# A nanobody against a YhcH/YjgK/YiaL family protein

The most distinctive residue of this site is an aspartate that sits where a strand of the target runs out into a loop. Several binder residues gather around it, and one of them, awkwardly, is another aspartate. The target is a YhcH/YjgK/YiaL family protein, and the binder is a nanobody (VHH) that reaches it with all three binding loops: CDR1, CDR2 and CDR3.

Target sequence: MILDLLSNAQLYYNQGPLFTKAFEYLSQTDFSKVEKGKYELDGQNLFAIVNEYDTVSPDNEQMESHKKYIDIQYIVAGAERIGHDFLKTQTPSQAYDNEKDFMLWGEKPSFFSVLQQGMFAVFFPHDLHMPNIKIDAPAYVKKVVIKVAVQ

Starting nanobody: QVQLQESGGGLVQPGSSLRLSCAASGFDFGDYYMHWVRQAPGKGPEWVSIIDPTGRRTNYATSVKGRFSISRDNPSKTLYLQMNSLRPEDSAVYYCARLRPRLSLSGIFFILDYRGQGTQVTVSS

Backbone model:
């Protein structure tokens, strides 16, 4: 897992050319002018999902993970908590859905981070995460999720 | 204990209006996306409308857009569906449901985690 400011994204360019392209897209785009939707950056190898939503209660939520794609989750507006854990010996509560590229985990997060405007998190396939969680009360968030194909 | 209780259904003529209510208890209602789904006899469930926790954003199935209006009153823990210009094809059991959002490769999708008992709406001449 990586958690940082977009202004520090150059520290992570060594993850590969798709990461560099993703961070350049995030840095060069005025997302206040971008509507919700899916935007291809390099075919199925790299695409962006622009989402707008209200944050929710962590109660009855489960952590998720992905196998086909690495997530770069970037906060454009608002703030949220994300619950975290590392994959060790846990067993999934819901088996991998190949079509939607996710699986669920029933354990509670071991810790929460707070992501504010201008911050991003990177979730690799072994990073269990519970995103979209309210800080105090439900609040609006605009978030970009870059899907980076696992090579 | 999570409970969702729908009310306000009935038998009405085409072109009539109805207002459905859903009383929620046993959870922090204002923290959740809420949903109306309907099921006609012999058909699978059909998504009708969704509202975010704050009530700021709503969305509708194309079959009901412009005729139905979803709302919520978080202090009273109540979800509403105003149904105008009712048609025979709107006849169904209407369910109030609590949702959890998930991110997918196509954007946000929702998982239903609780549903009420339903209220019958019948539109016939």
């Amino acid at each position: 897992m990586i958690l940082d400011l977009l202004s520090n994204a150059q520290l992570y360019y060594n993850q590969g050319p798709l990461f560099t392209k993703a961070f350049e897209y995030l840095s060069q785009t005025d997302f206040s002018k971008v509507e919700k939707g899916k935007y291809e950056l390099d075919g199925q190898n790299l695409f962006a999902i622009v989402n707008e939503y209200d944050t929710v209660s962590p109660d009855n939520e489960q952590m998720e993970s992905h196998k086909k794609y690495i997530d770069i989750q970037y906060i454009v507006a608002g703030a949220e908590r994300i619950g975290h854990d590392f994959l060790k010996t846990q067993t999934p509560s819901q088996a991998y859905d190949n079509e939607k590229d996710f699986m669920l985990w029933g354990e509670k997060p071991s810790f929460f981070s707070v992501l504010q405007q201008g911050m991003f998190a990177v979730f690799f396939p072994h990073d269990l995460h519970m995103p979209n969680i309210k800080i105090d009360a439900p609040a609006y968030v605009k978030k970009v999720v870059i899907k980076v194909a696992v090579q | 204990q999570v409970q969702l209780q729908e009310s306000g259904g009935g038998l009405v003529q085409p072109g009539s209006s109805l207002r459905l209510s859903c009383a929620a208890s046993g959870f922090d209602f204002g923290d959740y996306y809420m949903h109306w789904v309907r099921q006609a006899p012999g058909k699978g469930p059909e998504w009708v409308s969704i509202i975010d926790p704050t009530g700021r954003r709503t969305n509708y199935a194309t079959s009901v857009k412009g005729r139905f209006s979803i709302s919520r009153d978080n202090p009273s823990k109540t979800l509403y569906l105003q149904m105008n210009s009712l048609r025979p094809e709107d006849s169904a059991v209407y369910y109030c449901a609590r949702l959890r959002p998930r991110l997918s490769l196509s954007g946000i999708f929702f998982i239903l985690d609780y549903r009420g008992q339903g209220t019958q709406v019948t539109v016939s001449s």

All structures and binding outcomes here are computed estimates, and none has been measured. Residues are numbered sequentially along each chain, not by an antibody scheme. Each mutant is made from, and compared with, the best design so far, which we call the reference. At first this is the starting nanobody.

## Along the target loop from S57 to E61

We begin in CDR3, where R100H is predicted to render the binder far less sticky toward the target. In the reference, binder R100 donates a hydrogen bond to the backbone of target N60 and lies against target E61. Arginine is long and positive, which suits an acidic loop, whereas histidine is shorter and mostly neutral. The mutant has no reliable modelled pose, so lost reach and charge are only an inferred cause. We keep R100.

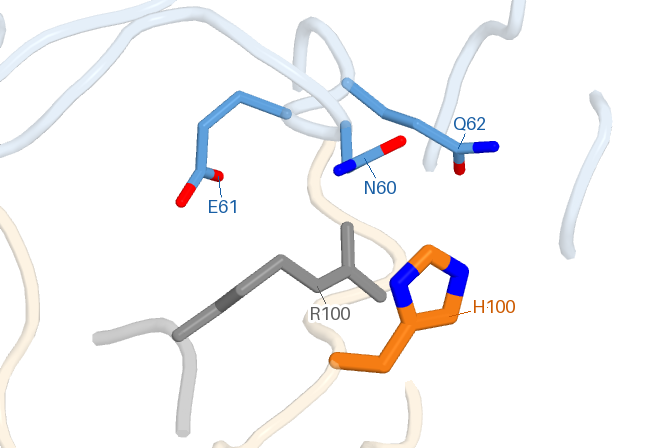
R100H laid onto the reference pose, with the old side chain in gray, the new one in orange, and target N60, E61 and Q62 in blue. Only one of the repeated predictions is pictured each time, with dashes for its possible hydrogen bonds; the text counts only contacts that most of the models share.

With D31E in place in CDR1, the binder is predicted to fall far short of the reference. Binder D31 forms a salt bridge with target K134, shares a backbone-to-backbone hydrogen bond with target S57, and fits against both of these and target P138. Glutamate keeps the charge and adds just one methylene, yet the complex can no longer be placed with confidence. Charge alone is apparently not enough here, and the change is dropped.

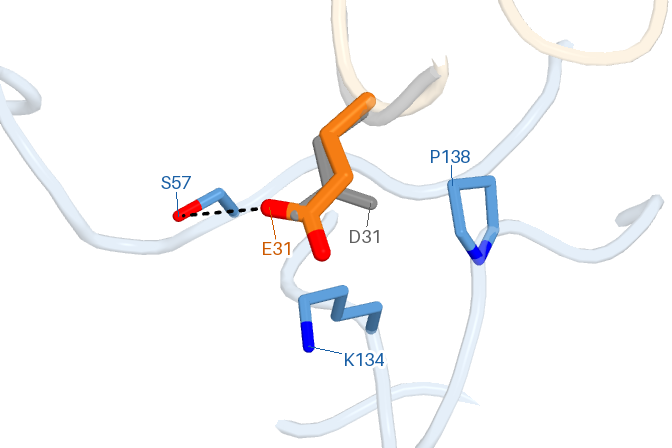
D31E beside target S57, K134 and P138.

As for R100K, the binder ends up with much weaker predicted binding. Lysine preserves the positive charge near target E61, but its single amino group replaces a flat guanidinium that can donate hydrogen bonds in several directions. No trustworthy pose emerges. Together with the histidine result, this suggests that arginine's reach and shape matter at the target's N60 and E61. The reference stands.

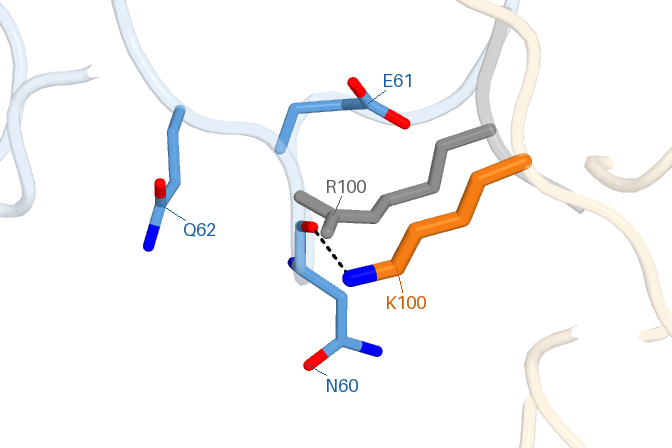
R100K beside target N60, E61 and Q62.

Back in CDR1, D31I makes the binder far less sticky in the prediction. Isoleucine is branched and nonpolar, so it cannot replace the aspartate's salt bridge with target K134. One might expect it to sit well against target P138, but the mutant yields no dependable complex in which to see any such compensation. D31 stays.

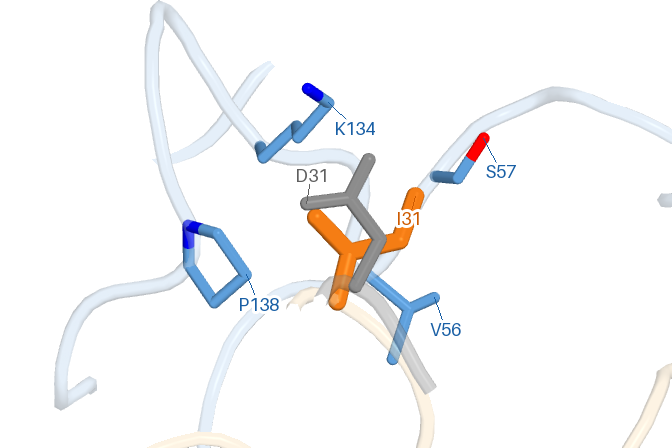
D31I laid onto the reference pose, with target V56, S57, K134 and P138.

## CDR1 and CDR2 near target P138 and Y140

With P53S in CDR2, the binder is expected to underperform the reference by a wide margin. Binder P53 rests against target D54, the aspartate we opened on, and against target P138. Proline offers a compact nonpolar ring and restricts its own backbone, while serine is polar and more flexible. The mutant's placement is uncertain, so we cannot tell whether packing or loop shape matters more. The proline is retained.

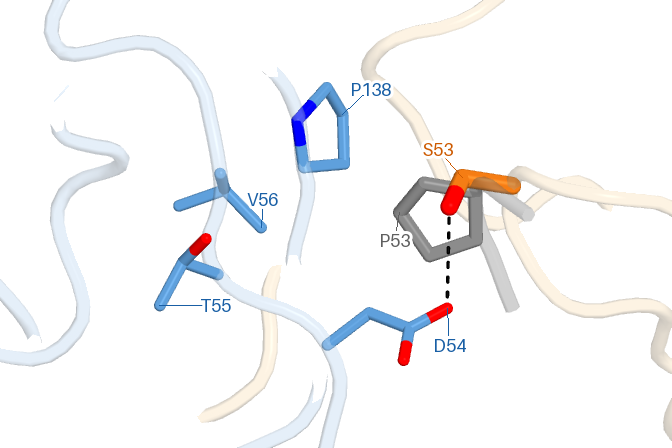
P53S with target D54, T55, V56 and P138.

As for R57H, also in CDR2, predicted binding ends up much worse. In this reference, binder R57 pairs its charge with target E52 and lies against the ring of target Y140. Histidine is probably too short and too weakly charged to sustain that salt bridge, although no convincing pose is available to check. The change is not carried forward.

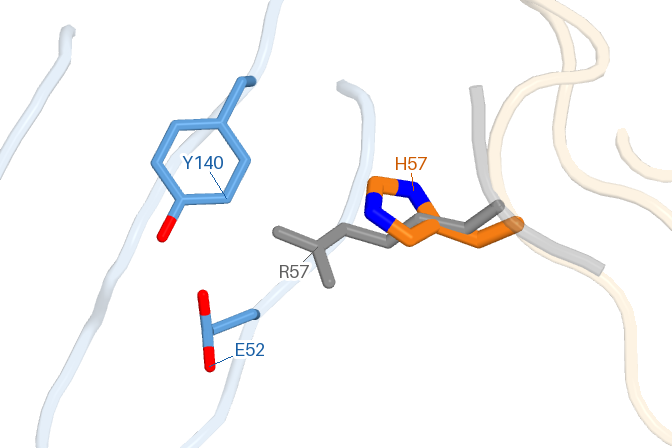
R57H with target E52 and Y140.

The CDR1 change D31T leaves the modelled binder far less sticky. Threonine is close to aspartate in size and can form hydrogen bonds, but it has no charge to offer target K134, and the binder again lacks a well-defined position. Longer acidic, nonpolar and small polar replacements have all fared badly. A reasonable inference is that position 31 needs a negative charge held at aspartate's length, and D31 remains.

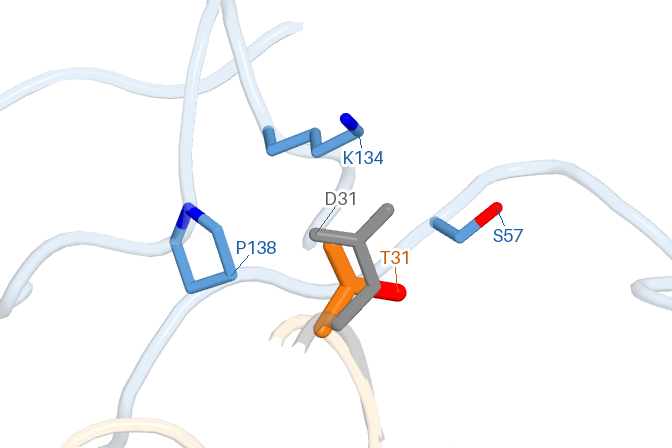
D31T laid onto the reference pose, with target S57, K134 and P138.

With G30F in place, one residue earlier in CDR1, the binder is predicted to underperform the reference. Glycine only grazes target P138, and the large phenylalanine ring does no more. Elsewhere, binder D31 loses its backbone hydrogen bond with target S57 and binder R102 leaves target L104, while binder R100 gains contact with target N60. Replacing glycine may restrict the loop's shape, but the contacts do not establish a cause. The reference is still the starting nanobody.

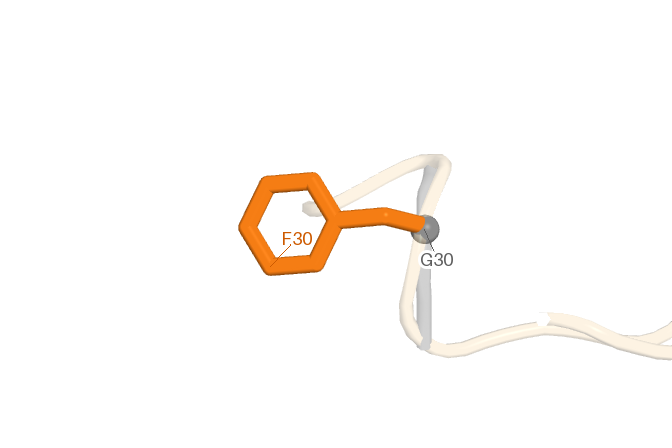
G30F, with no target residue near enough to be drawn.

## CDR3 facing target K38, I49 and K100

As for F109E in CDR3, the binder ends up with better predicted binding. Binder F109 lies against target K100 and F102, and glutamate trades that packing for a salt bridge with the same lysine. An aromatic ring can cover a lysine's hydrocarbon stem, but a carboxylate complements its charged tip, which plausibly explains the gain.

The surroundings shift too. Binder Y32 gains a hydrogen bond to target N60, binder R100 settles against that asparagine, and binder R102 moves onto target F102, giving up its salt bridge with target E61 and its contact with target L104. The backbone hydrogen bond between binder D31 and target S57 also goes. Notice that G30F shares those last two losses, so they do not decide an outcome by themselves. The F109E mutant becomes the reference.

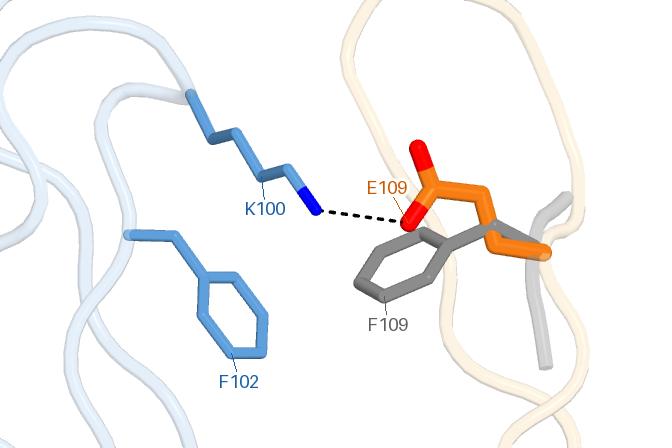
F109E with target K100 and F102.

In the same loop, S106E is predicted to render the binder stickier toward the target. Serine only brushes target I49, whereas the longer glutamate reaches target K38 and forms a salt bridge. There are apparent costs: binder R102 comes close to the like-charged target K100, and binder R100 loses its hydrogen bond to the backbone of target N60. Giving a nearly idle position a charged partner seems to outweigh them. The reference now carries F109E and S106E.

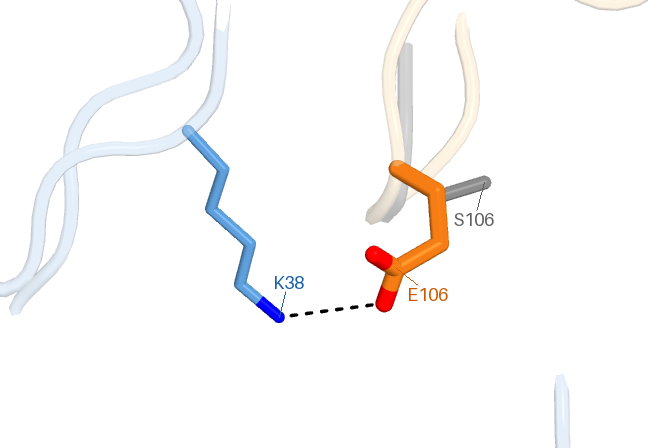
S106E with target K38.

With S104T added to CDR3, the binder roughly matches the reference in predicted binding. Serine and threonine both make only glancing contact with target I49. The hydroxyl is kept and the extra methyl group finds no new partner, which fits a neutral result. We keep S104.

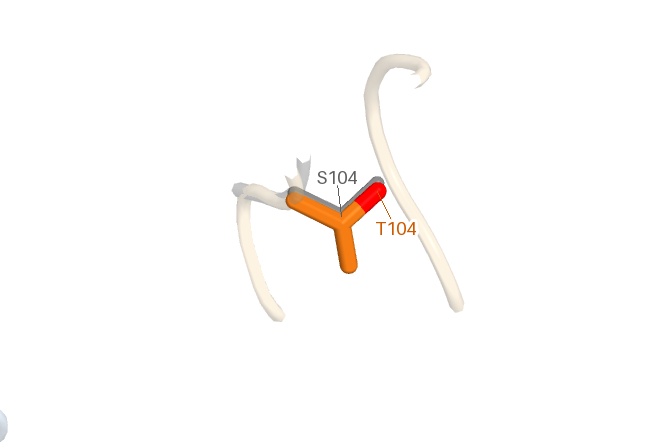
S104T, with no target residue close enough to be shown.

## The surface from target D54 to E61

As for Y32F in CDR1, the binder is computed to bind better than the reference. Removing the tyrosine hydroxyl removes its hydrogen bond to target N60, and the remaining ring rests on target S57. CDR3 makes new polar contacts nearby: binder D113 hydrogen-bonds to target N60, and binder R98 forms a salt bridge with target D59.

Like-charge encounters also disappear, between binder D28 and target D59 and between binder R102 and target K100, although binder T54 loses a backbone hydrogen bond to target D54. The benefit may come from this wider rearrangement more than from the ring itself. A hydrogen bond can be expendable when another group can take over its partner. Y32F joins the two glutamates in the reference.

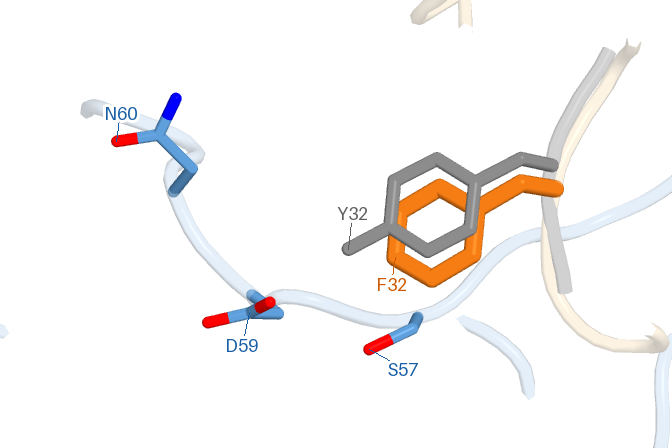
Y32F with target S57, D59 and N60.

Made on this reference, R100H leaves the binder less sticky in the prediction. Binder R100 now lies against target E61 and forms a salt bridge with it. Histidine keeps the contact but offers a hydrogen bond in place of the charge pair, and binder D113 loses its packing against target N60. The penalty is smaller than in the starting nanobody, perhaps because the added contacts help hold the pose. Arginine still appears to suit this acidic loop better, and it stays.

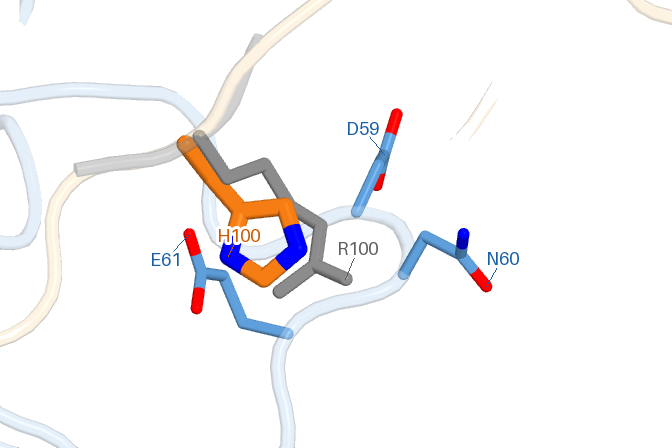
R100H with target D59, N60 and E61.

With R57H in place on the same background, the binder is predicted to be about level with the reference. By now, binder R57 makes its salt bridge with target D54 instead of E52, while still touching target Y140. Histidine keeps no steady contact with the target, so the contacts alone do not explain why so little is lost. Since this change was very costly in the starting nanobody, the interface may have come to depend less on this position. With no gain, the change is not kept.

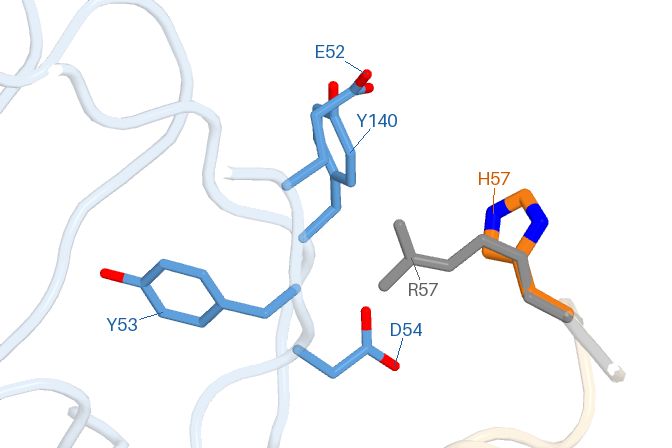
R57H with target E52, Y53, D54 and Y140.

As for P53Y, the binder ends up with far weaker predicted binding. Binder P53 still fits against target D54 and P138, and with tyrosine there the complex cannot be modelled reliably. A bulky ring might crowd this spot, but small serine also fared badly in the starting nanobody. What both lack is proline's compact ring and backbone restraint, so these are the likelier requirement. P53 stays.

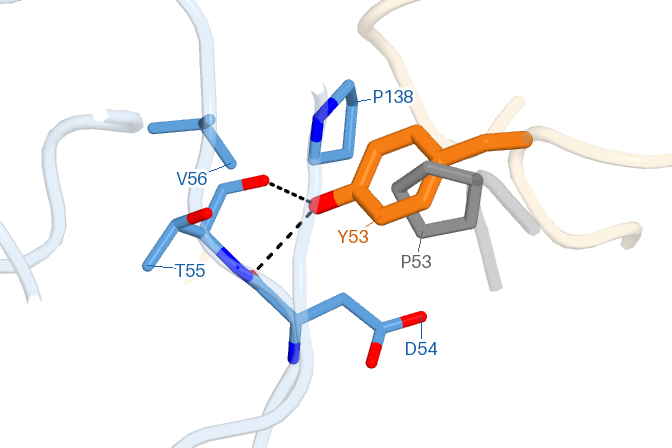
P53Y with target D54, T55, V56 and P138.

## The interface as a whole

The best design overall carries Y32F, S106E and E109 from the change F109E. It is predicted to bind far better than the starting nanobody, and its interface is modelled with confidence.

Final nanobody: QVQLQESGGGLVQPGSSLRLSCAASGFDFGDFYMHWVRQAPGKGPEWVSIIDPTGRRTNYATSVKGRFSISRDNPSKTLYLQMNSLRPEDSAVYYCARLRPRLSLEGIEFILDYRGQGTQVTVSS

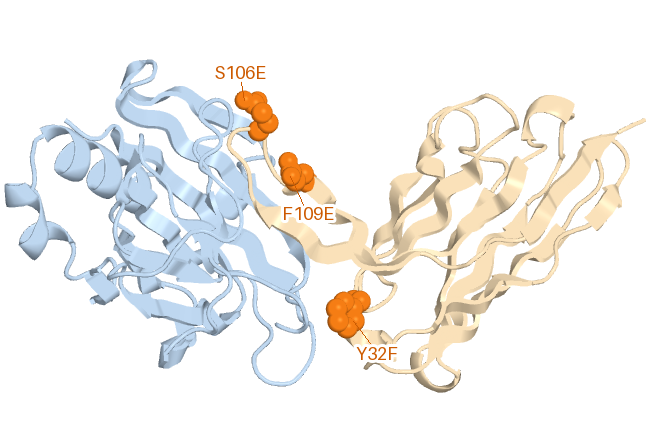
The whole final complex, with the target in pale blue, the binder in pale orange, and the side chains changed by Y32F, S106E and F109E as orange spheres.

The predictions favor a binder that matches this target's charges patch by patch. Target K134, K38 and K100 take acidic partners: aspartate at binder position 31 and glutamates at 106 and 109. Target E61 and D59 are met by binder R100 and R98, with phenylalanine preferred over tyrosine at nearby position 32. Binder P53 supplies a compact fit against target D54 and P138. Binder Y33, P101, L103, L105 and I108 add packing, although their importance, like that of R98, is untested.

The predictions argue against replacing binder D31, P53 or R100, even where the replacement keeps the charge, and against phenylalanine at position 30. Binder R57 looks dispensable only in the improved interface, and position 104 accepts serine or threonine alike. What they favor most is keeping the closely fitted aspartate, proline and arginine at 31, 53 and 100, placing a ring without a hydroxyl at 32, and offering acidic side chains to the target's K38 and K100.